# Substitutions in a minibinder against a Pedobacter oxygenase

A lone tryptophan sits among the loops and strands of this site on the target, a 2OG-Fe(II) oxygenase superfamily protein from Pedobacter.

Target sequence: MDKSLYLDHLNLLPIPGEAFFYPDFFKEAESNTYFSFLSSIVKREAKLSMFFEQAGEPWPDQLLQIRDNIARAFEVEFNTCQLNYYRDGKDSMDWHRDNQKELGRYPFIASVSFGAPRIFQFRHYTEKIPIISVDLTHGSLLIMKAETQHLWEHRLPKTIVPAGPRINLTFRLIVK

Starting binder, 63 residues: MPLPSMTLELVSRSGERRRPTVTFETQEHADLFARVARELVRKGLGPFRVVLARFMEEVRAMR

Here is the predicted structure of the unmutated complex.
């Protein structure tokens, strides 16, 4: 049998959920450069979590470069970025949805990962099963859009597998 | 004890590859998923998102 499972337009979720994973969005060399720079910011500020917004302090140029690259590629806009630093496998993010009112009805969310790969999981917010997992690798991009934040929870579970540090950048558009 | 799971090798029509993992509550649900996947692939209706939707529908109907 030559028939197999396939991704329809790379979507990982049942419609009307939409999630797309791009494992090689940034090349290895540029990913290493971004990771090194962002790690230096984390070390200097001594914070595991940082929030950048349009009305706040100027964004580092490298963060603007990443934002603008994605914004052009998908023809969207972002005005905020959440940086989260995961030191090792014990750092995690529990089940949640990004469905706050200020994100609008159908948020387009871009999640960029650098450093150690980590498993990322989706589950339907009422059904809970099945769980769909993707490995968010160095230089990868996960796009979540359409009704994904209405219907699907997501998390970054703890892992006992040895993991080095990871940086996640989550770009969103906050509307007033 | 870890929950049953399957790591799939998926290929888009343009030749792009992805390897999602699907985790189930029980082995019976994993076996059901495999049956649904085989049935839909045989009928030419096998995009991953469609198999997922049908599986979730079947599980819901069993409750």
């Amino acid at each position: 049998m030559d028939k197999s499972l396939y991704l329809d337009h790379l979507n990982l979720l049942p419609i009307p959920g939409e999630a797309f994973f791009y494992p090689d969005f940034f090349k290895e060399a540029e990913s290493n450069t971004y990771f090194s720079f962002l790690s230096s910011i984390v070390k200097r500020e001594a914070k595991l979590s940082m929030f950048f917004e349009q009305a706040g302090e100027p964004w580092p140029d490298q963060l603007l470069q990443i934002r603008d690259n994605i914004a052009r590629a998908f023809e969207v806009e972002f005005n905020t970025c959440q940086l989260n630093y995961y030191r090792d496998g014990k750092d995690s993010m529990d089940w949640h949805r990004d469905n706050q009112k200020e994100l609008g009805r159908y948020p387009f969310i871009a999640s960029v990962s650098f450093g150690a790969p980590r498993i990322f999981q989706f589950r339907h917010y009422t059904e809970k099963i099945p769980i769909i997992s993707v490995d968010l690798t160095h230089g990868s991009l996960l796009i979540m859009k359409a009704e994904t934040q209405h219907l699907w929870e997501h998390r970054l579970p703890k892992t006992i597998v040895p993991a080095g540090p990871r940086i996640n950048l989550t770009f969103r558009l906050i509307v007033k | 004890m870890p929950l049953p799971s399957m790591t799939l090798e998926l290929v888009s029509r343009s030749g792009e590859r992805r390897r999602p993992t699907v985790t189930f509550e029980t082995q019976e649900h994993a076996d059901l998923f495999a049956r649904v996947a085989r049935e839909l692939v045989r009928k030419g209706l096998g995009p991953f998102r469609v198999v997922l939707a049908r599986f979730m529908e079947e599980v819901r109907a069993m409750r």

All structures and binding changes here come from a model's predictions, not from measurements. The binder initially pairs its second strand with the target's Ile131 and Ser133, while its second helix reaches from the target's Leu12 to Trp152. Each design makes substitutions in the parent, the best binder up to that point.

## 1. T21L/A53I

With T21L/A53I, computed binding goes down sharply. In the parent, Thr21 hydrogen-bonds backbone to backbone with the target's Ser133, and Ala53 rests against the target's Pro14. The variant cannot be placed reliably. Leucine may suit the strand less well, or isoleucine may crowd the proline.

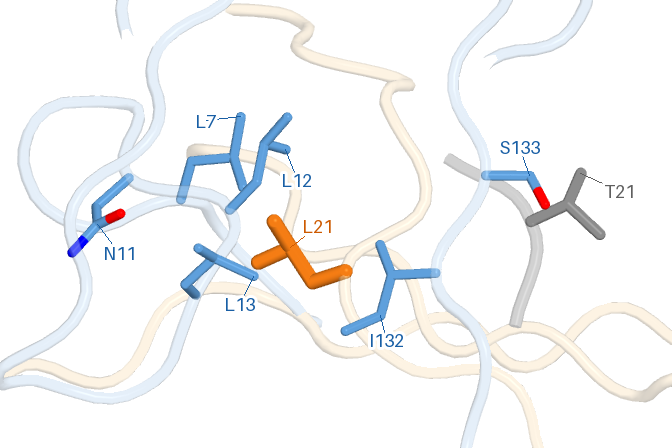
T21L laid onto the parent's pose near Ile132 and Ser133, with the old side chain gray, the new one orange and target residues blue. Here and below, any dashes link polar atoms that lie close in one sampled model; a bond that most other predictions lack is treated as absent in the text.

## 2. E16Y/F48W

E16Y/F48W is predicted to weaken binding greatly. The parent's Glu16 meets target Leu10, while Phe48 touches target Leu12 and shares a backbone hydrogen bond with target Tyr6. No dependable pose emerges, so crowding by the larger rings is only a guess.

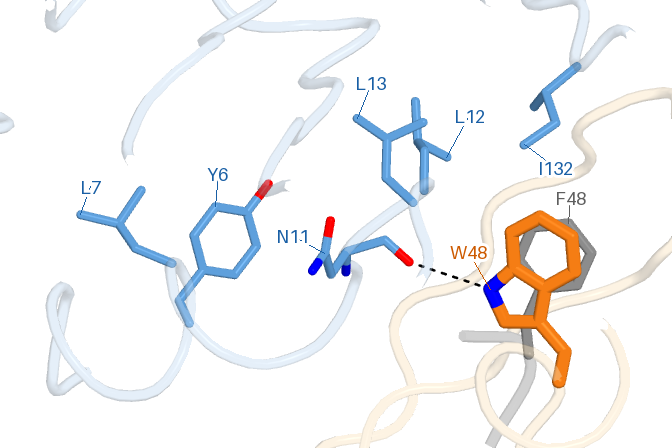
F48W beside target Tyr6, Leu7 and Leu12.

## 3. E25D/F48Y

Computed binding goes down with E25D/F48Y. Asp25 keeps glutamate's contact with target Ile129. Tyr48 still touches target Leu12 and hydrogen-bonds to its backbone, but the backbone bond to target Tyr6 disappears. The added hydroxyl may shift the ring in these greasy surroundings.

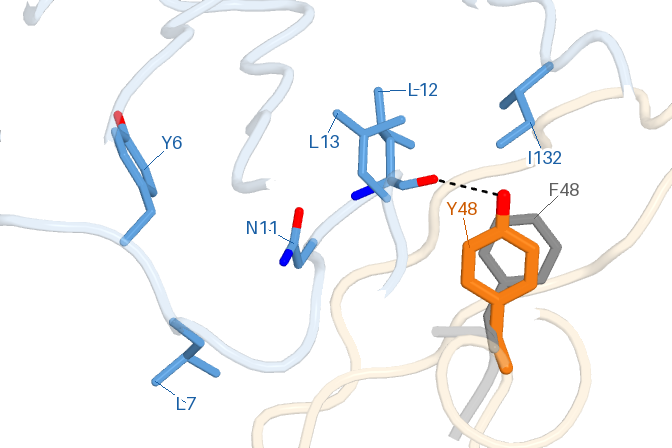
F48Y with target Tyr6, Leu12 and Ile132.

## 4. T21L/F48V

For T21L/F48V, computed binding goes down steeply, and the pose becomes uncertain. Valine would offer target Leu12 much less surface than Phe48 does. However, T21L, at the strand pairing with target Ser133, also appears in design 1 and could be responsible.

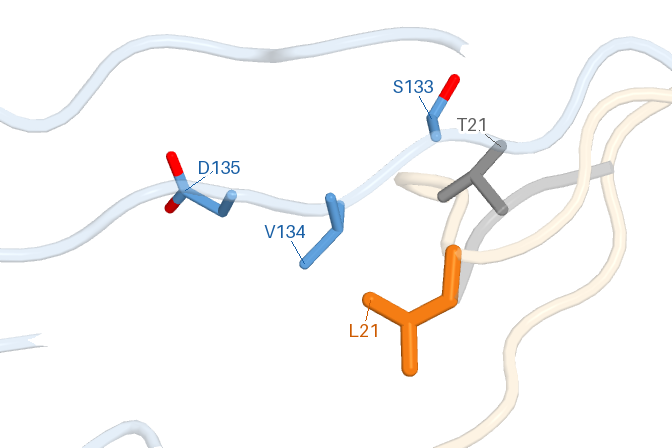
T21L near target Ser133, Val134 and Asp135.

## 5. V22F/A53G

V22F/A53G is predicted to weaken binding severely. The parent's Val22 and Ala53 lie against target Pro130 and Pro14, respectively. The model finds no trustworthy arrangement for the variant. Phenylalanine may be too bulky, and glycine removes a methyl group and tends to loosen helices.

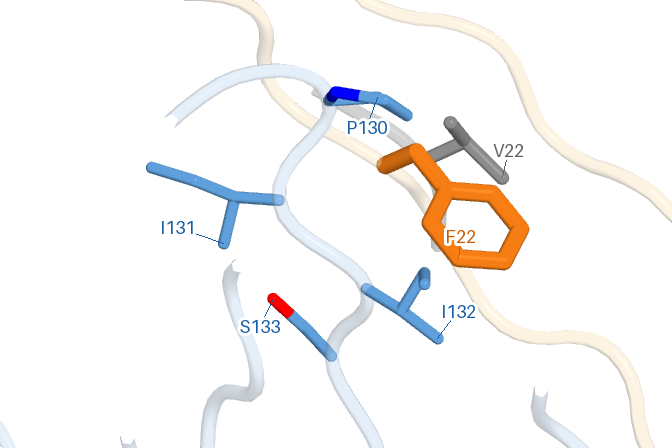
V22F overlaid on the parent's pose, by target Pro130 and Ile132.

## 6. R49S/M62A

With R49S/M62A, computed binding goes up. Arg49 forms a salt bridge with target Asp8 and touches target Asn11 and Ile15; serine keeps only Asn11. Position 62 has no lasting target contact before or after. The binder's Leu52 now reaches target Leu13, although Ala53 eases off target Pro14. Perhaps a smaller side chain lets the helix settle differently. This design becomes the parent.

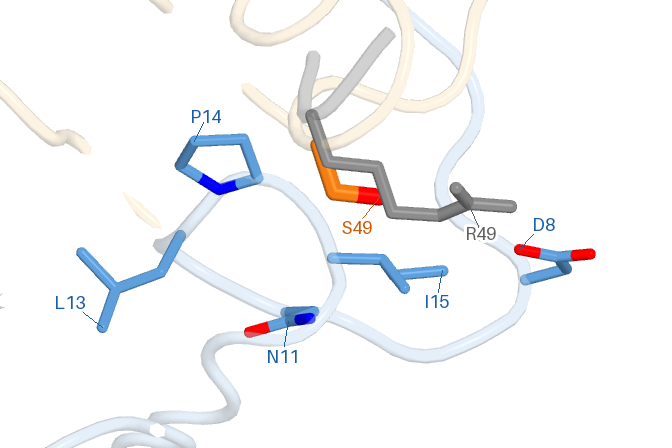
R49S among target Asp8, Asn11 and Ile15.

## 7. V11A/R60E

Computed binding goes down a long way with V11A/R60E. Val11 only grazes target residues 4 to 7, and alanine only grazes target Leu10. Glu60 replaces a salt bridge to target Glu127 with a nearby like charge. Repulsion is a plausible cause, even though the binder's Arg63 picks up a bridge to that glutamate.

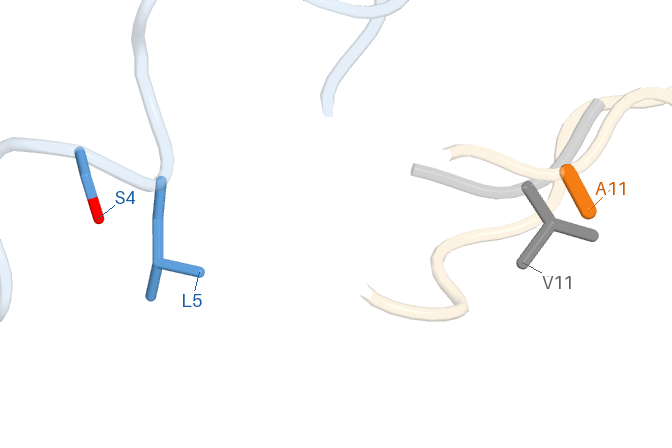
V11A near target Ser4 and Leu5.

## 8. E16K/F55N

E16K/F55N is predicted to weaken binding drastically, leaving no reliable pose. Lysine reverses the charge of a residue touching target Leu10. Asparagine replaces the Phe55 ring that covers target Pro130, and a small polar amide is probably a poor partner for proline's nonpolar face.

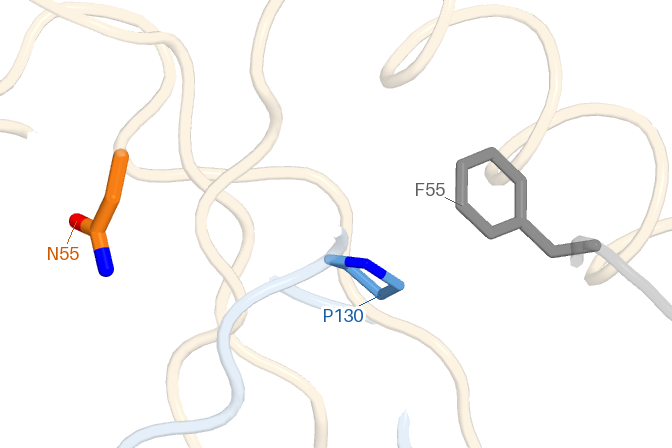
F55N superimposed on the parent's pose, beside target Pro130.

## 9. L8N/P20A

After L8N/P20A, computed binding goes down heavily. Asn8 loses leucine's faint contact with target Leu5. Pro20 sits against target Leu12, whereas alanine just brushes Leu12 and Ser133. These small changes hardly explain so large a drop; a polar Asn8 might disturb the binder's own fold.

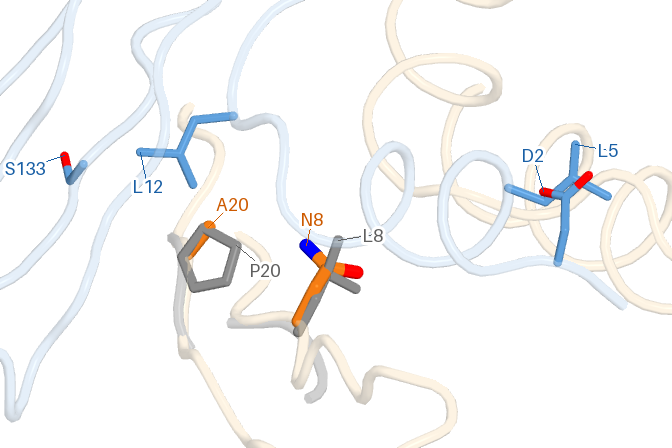
P20A and L8N with target Leu5, Leu12 and Ser133.

## 10. P20L/F24L

P20L/F24L is predicted to weaken binding. Leu20 trades proline's firm contact with target Leu12 for glancing ones with Leu12 and Ser133. Phe24 skims target Pro130, and Leu24 skims both it and Ile129. The contacts offer no clear culprit.

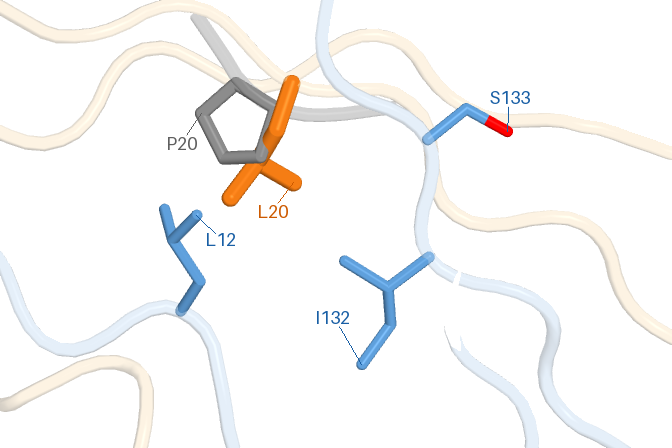
P20L near target Leu12, Ile132 and Ser133.

## 11. A53R/F55M

Computed binding goes down markedly with A53R/F55M, and the binder's placement is unresolved. A long, charged arginine replaces an alanine lightly touching target Pro14, and flexible methionine replaces the ring on target Pro130. As in design 8, losing that ring may matter, though neither design isolates it.

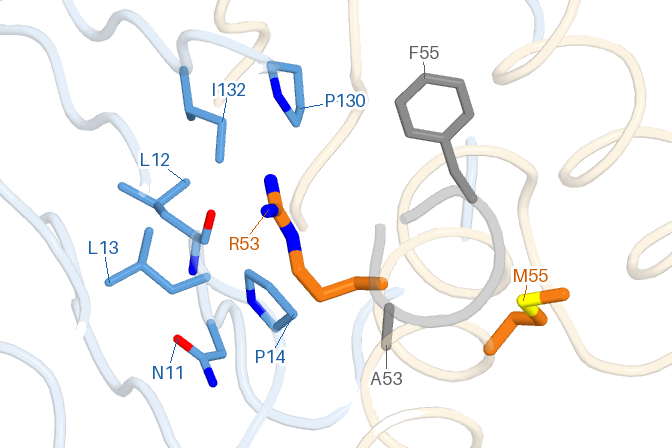
A53R and F55M laid onto the parent's pose, near target Pro14 and Pro130.

## 12. R18V/P20V

R18V/P20V is predicted to strengthen binding. Val18 keeps arginine's contacts with target Phe21 and Pro23, but gives up Leu10 and a hydrogen bond to the Phe21 backbone. Val20 only brushes target Leu12, Ile132 and Ser133. Elsewhere, Glu16, Phe48 and Ala53 gain contact with target Pro23, Ile132 and Pro14, respectively, while contacts with target Leu13 and His124 lapse. Branched valines favor strands and may steady this one. The design is carried forward as the parent.

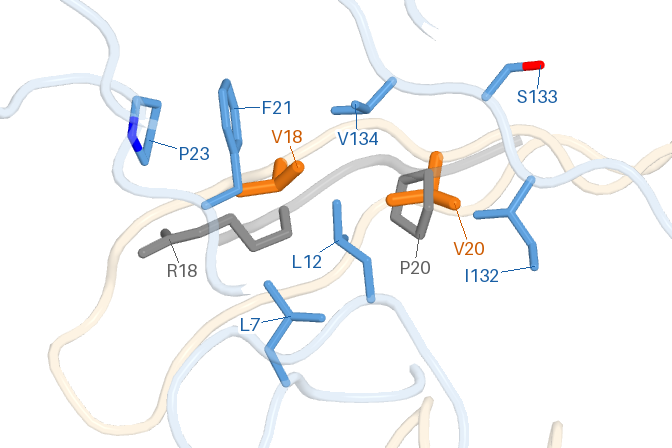
R18V and P20V with target Leu12, Phe21, Pro23 and Ile132.

## 13. V11R/E25D

V11R/E25D leaves computed binding about the same. Arg11 loses valine's backbone hydrogen bond with target Leu7, and Asp25 stays against target Ile129. New contacts with target Leu13, His124 and Pro130 may compensate. This tolerance hints that F48Y and R60E matter more in designs 3 and 7, although the parents differ. The parent stays.

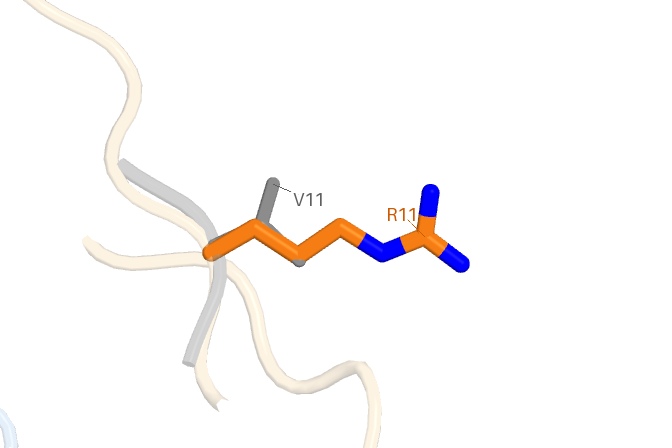
V11R, with no target residue close enough to draw.

## 14. E9F/V18Y

Computed binding holds roughly level with E9F/V18Y. Position 9 stays clear of the target. Tyr18 retains valine's contacts with target Phe21 and Pro23 and adds Val134. The patch apparently has room for a ring, but the added contact brings no predicted gain, and the parent is kept.

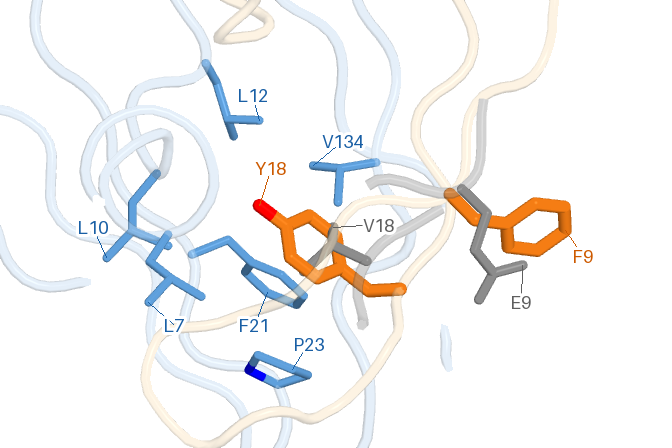
V18Y and E9F with target Phe21, Pro23 and Val134.

## 15. P47H/S49V

With P47H/S49V, computed binding goes down sharply. The parent's Pro47 grazes target Asp8, and Ser49 touches target Asn11. The variant has no credible pose. Losing proline may loosen the loop entering the second helix, and valine may suit the polar asparagine poorly.

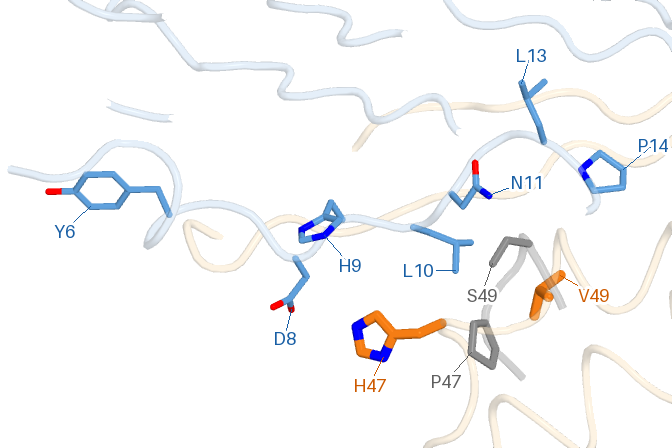
P47H and S49V near target Asp8 and Asn11.

## 16. G46I/F48L

G46I/F48L is predicted to weaken binding. Neither glycine nor isoleucine at position 46 holds a target contact here. Phe48 nestles among target Leu7, Leu12 and Ile132, whereas leucine merely brushes Asn11 and Leu12. Poorer filling of this hydrophobic patch is a likely cause, though isoleucine could also strain the binder's loop.

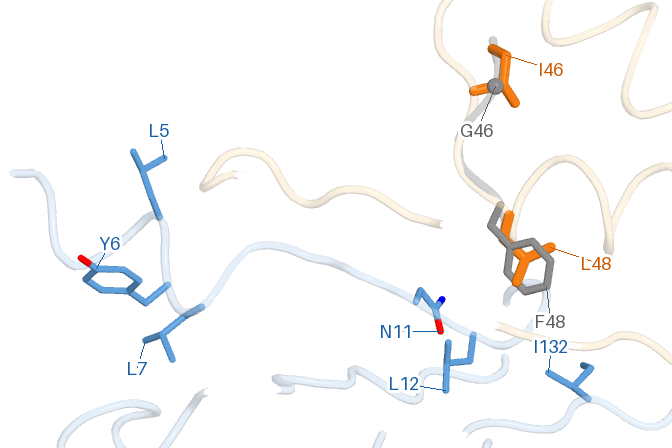
F48L and G46I with target Leu7, Leu12 and Ile132.

## 17. L10E/E16T

Computed binding goes down steeply for L10E/E16T. The parent's Leu10 rests on target Leu7, and Glu16 on target Pro23. No reliable pose shows the new contacts, but a carboxylate would be a poor match for the target's leucine.

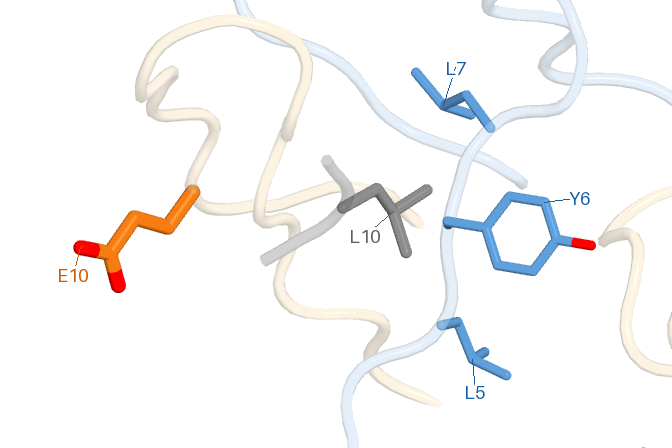
L10E overlaid on the parent's pose, by target Leu5, Tyr6 and Leu7.

## 18. L10G/E25F

L10G/E25F is predicted to weaken binding greatly. Gly10 keeps only a trace of leucine's contact with target Leu7, while Phe25 preserves the contact with target Ile129. The binder's Phe48 loses target Ile132, though other residues gain contacts. Together with design 17, this suggests a need for nonpolar bulk at position 10.

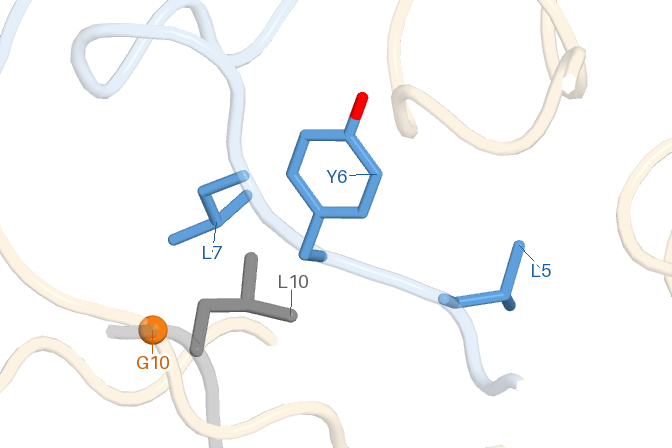
L10G beside target Leu5, Tyr6 and Leu7.

## What this target wants from a binder

The best binder is design 12, which carries R18V/P20V/R49S/M62A and is predicted to bind far more strongly than the start.

Final sequence: MPLPSMTLELVSRSGERVRVTVTFETQEHADLFARVARELVRKGLGPFSVVLARFMEEVRAAR

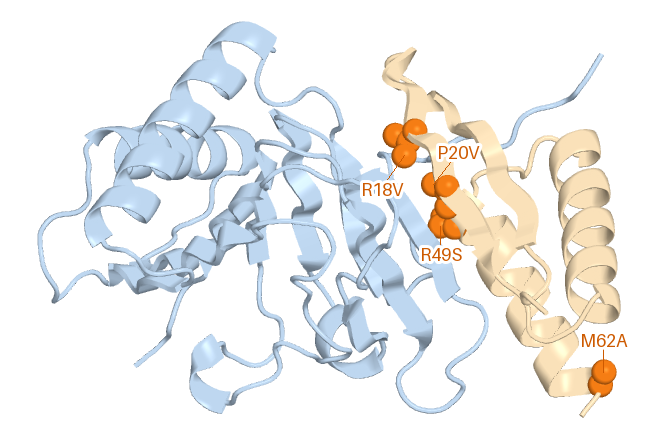
The final complex, with the target pale blue, the binder pale orange and side chains that differ from the start as orange spheres.

Because the substitutions come in pairs, individual preferences remain inferences. The predictions favor a binder strand whose Thr21 and Thr23 pair with the backbone of target Ser133 and Ile131, flanked by nonpolar contacts. On one side, Leu10 meets target Leu7, Phe48 fits among target Leu7, Leu12 and Ile132, and valine or tyrosine at position 18 covers target Phe21 and Pro23. On the other, Val22, Phe55 and Met56 surround target Pro130, with Met56 also reaching target Trp152.

The predictions also favor valine at binder position 20, a small serine at 49 by target Asn11, alanine at 53 by target Pro14, and arginines at 60 and 63 facing target Glu127. They argue against a negative charge near that glutamate, a charged or missing side chain at position 10, and replacing Thr21, Phe48 or Phe55.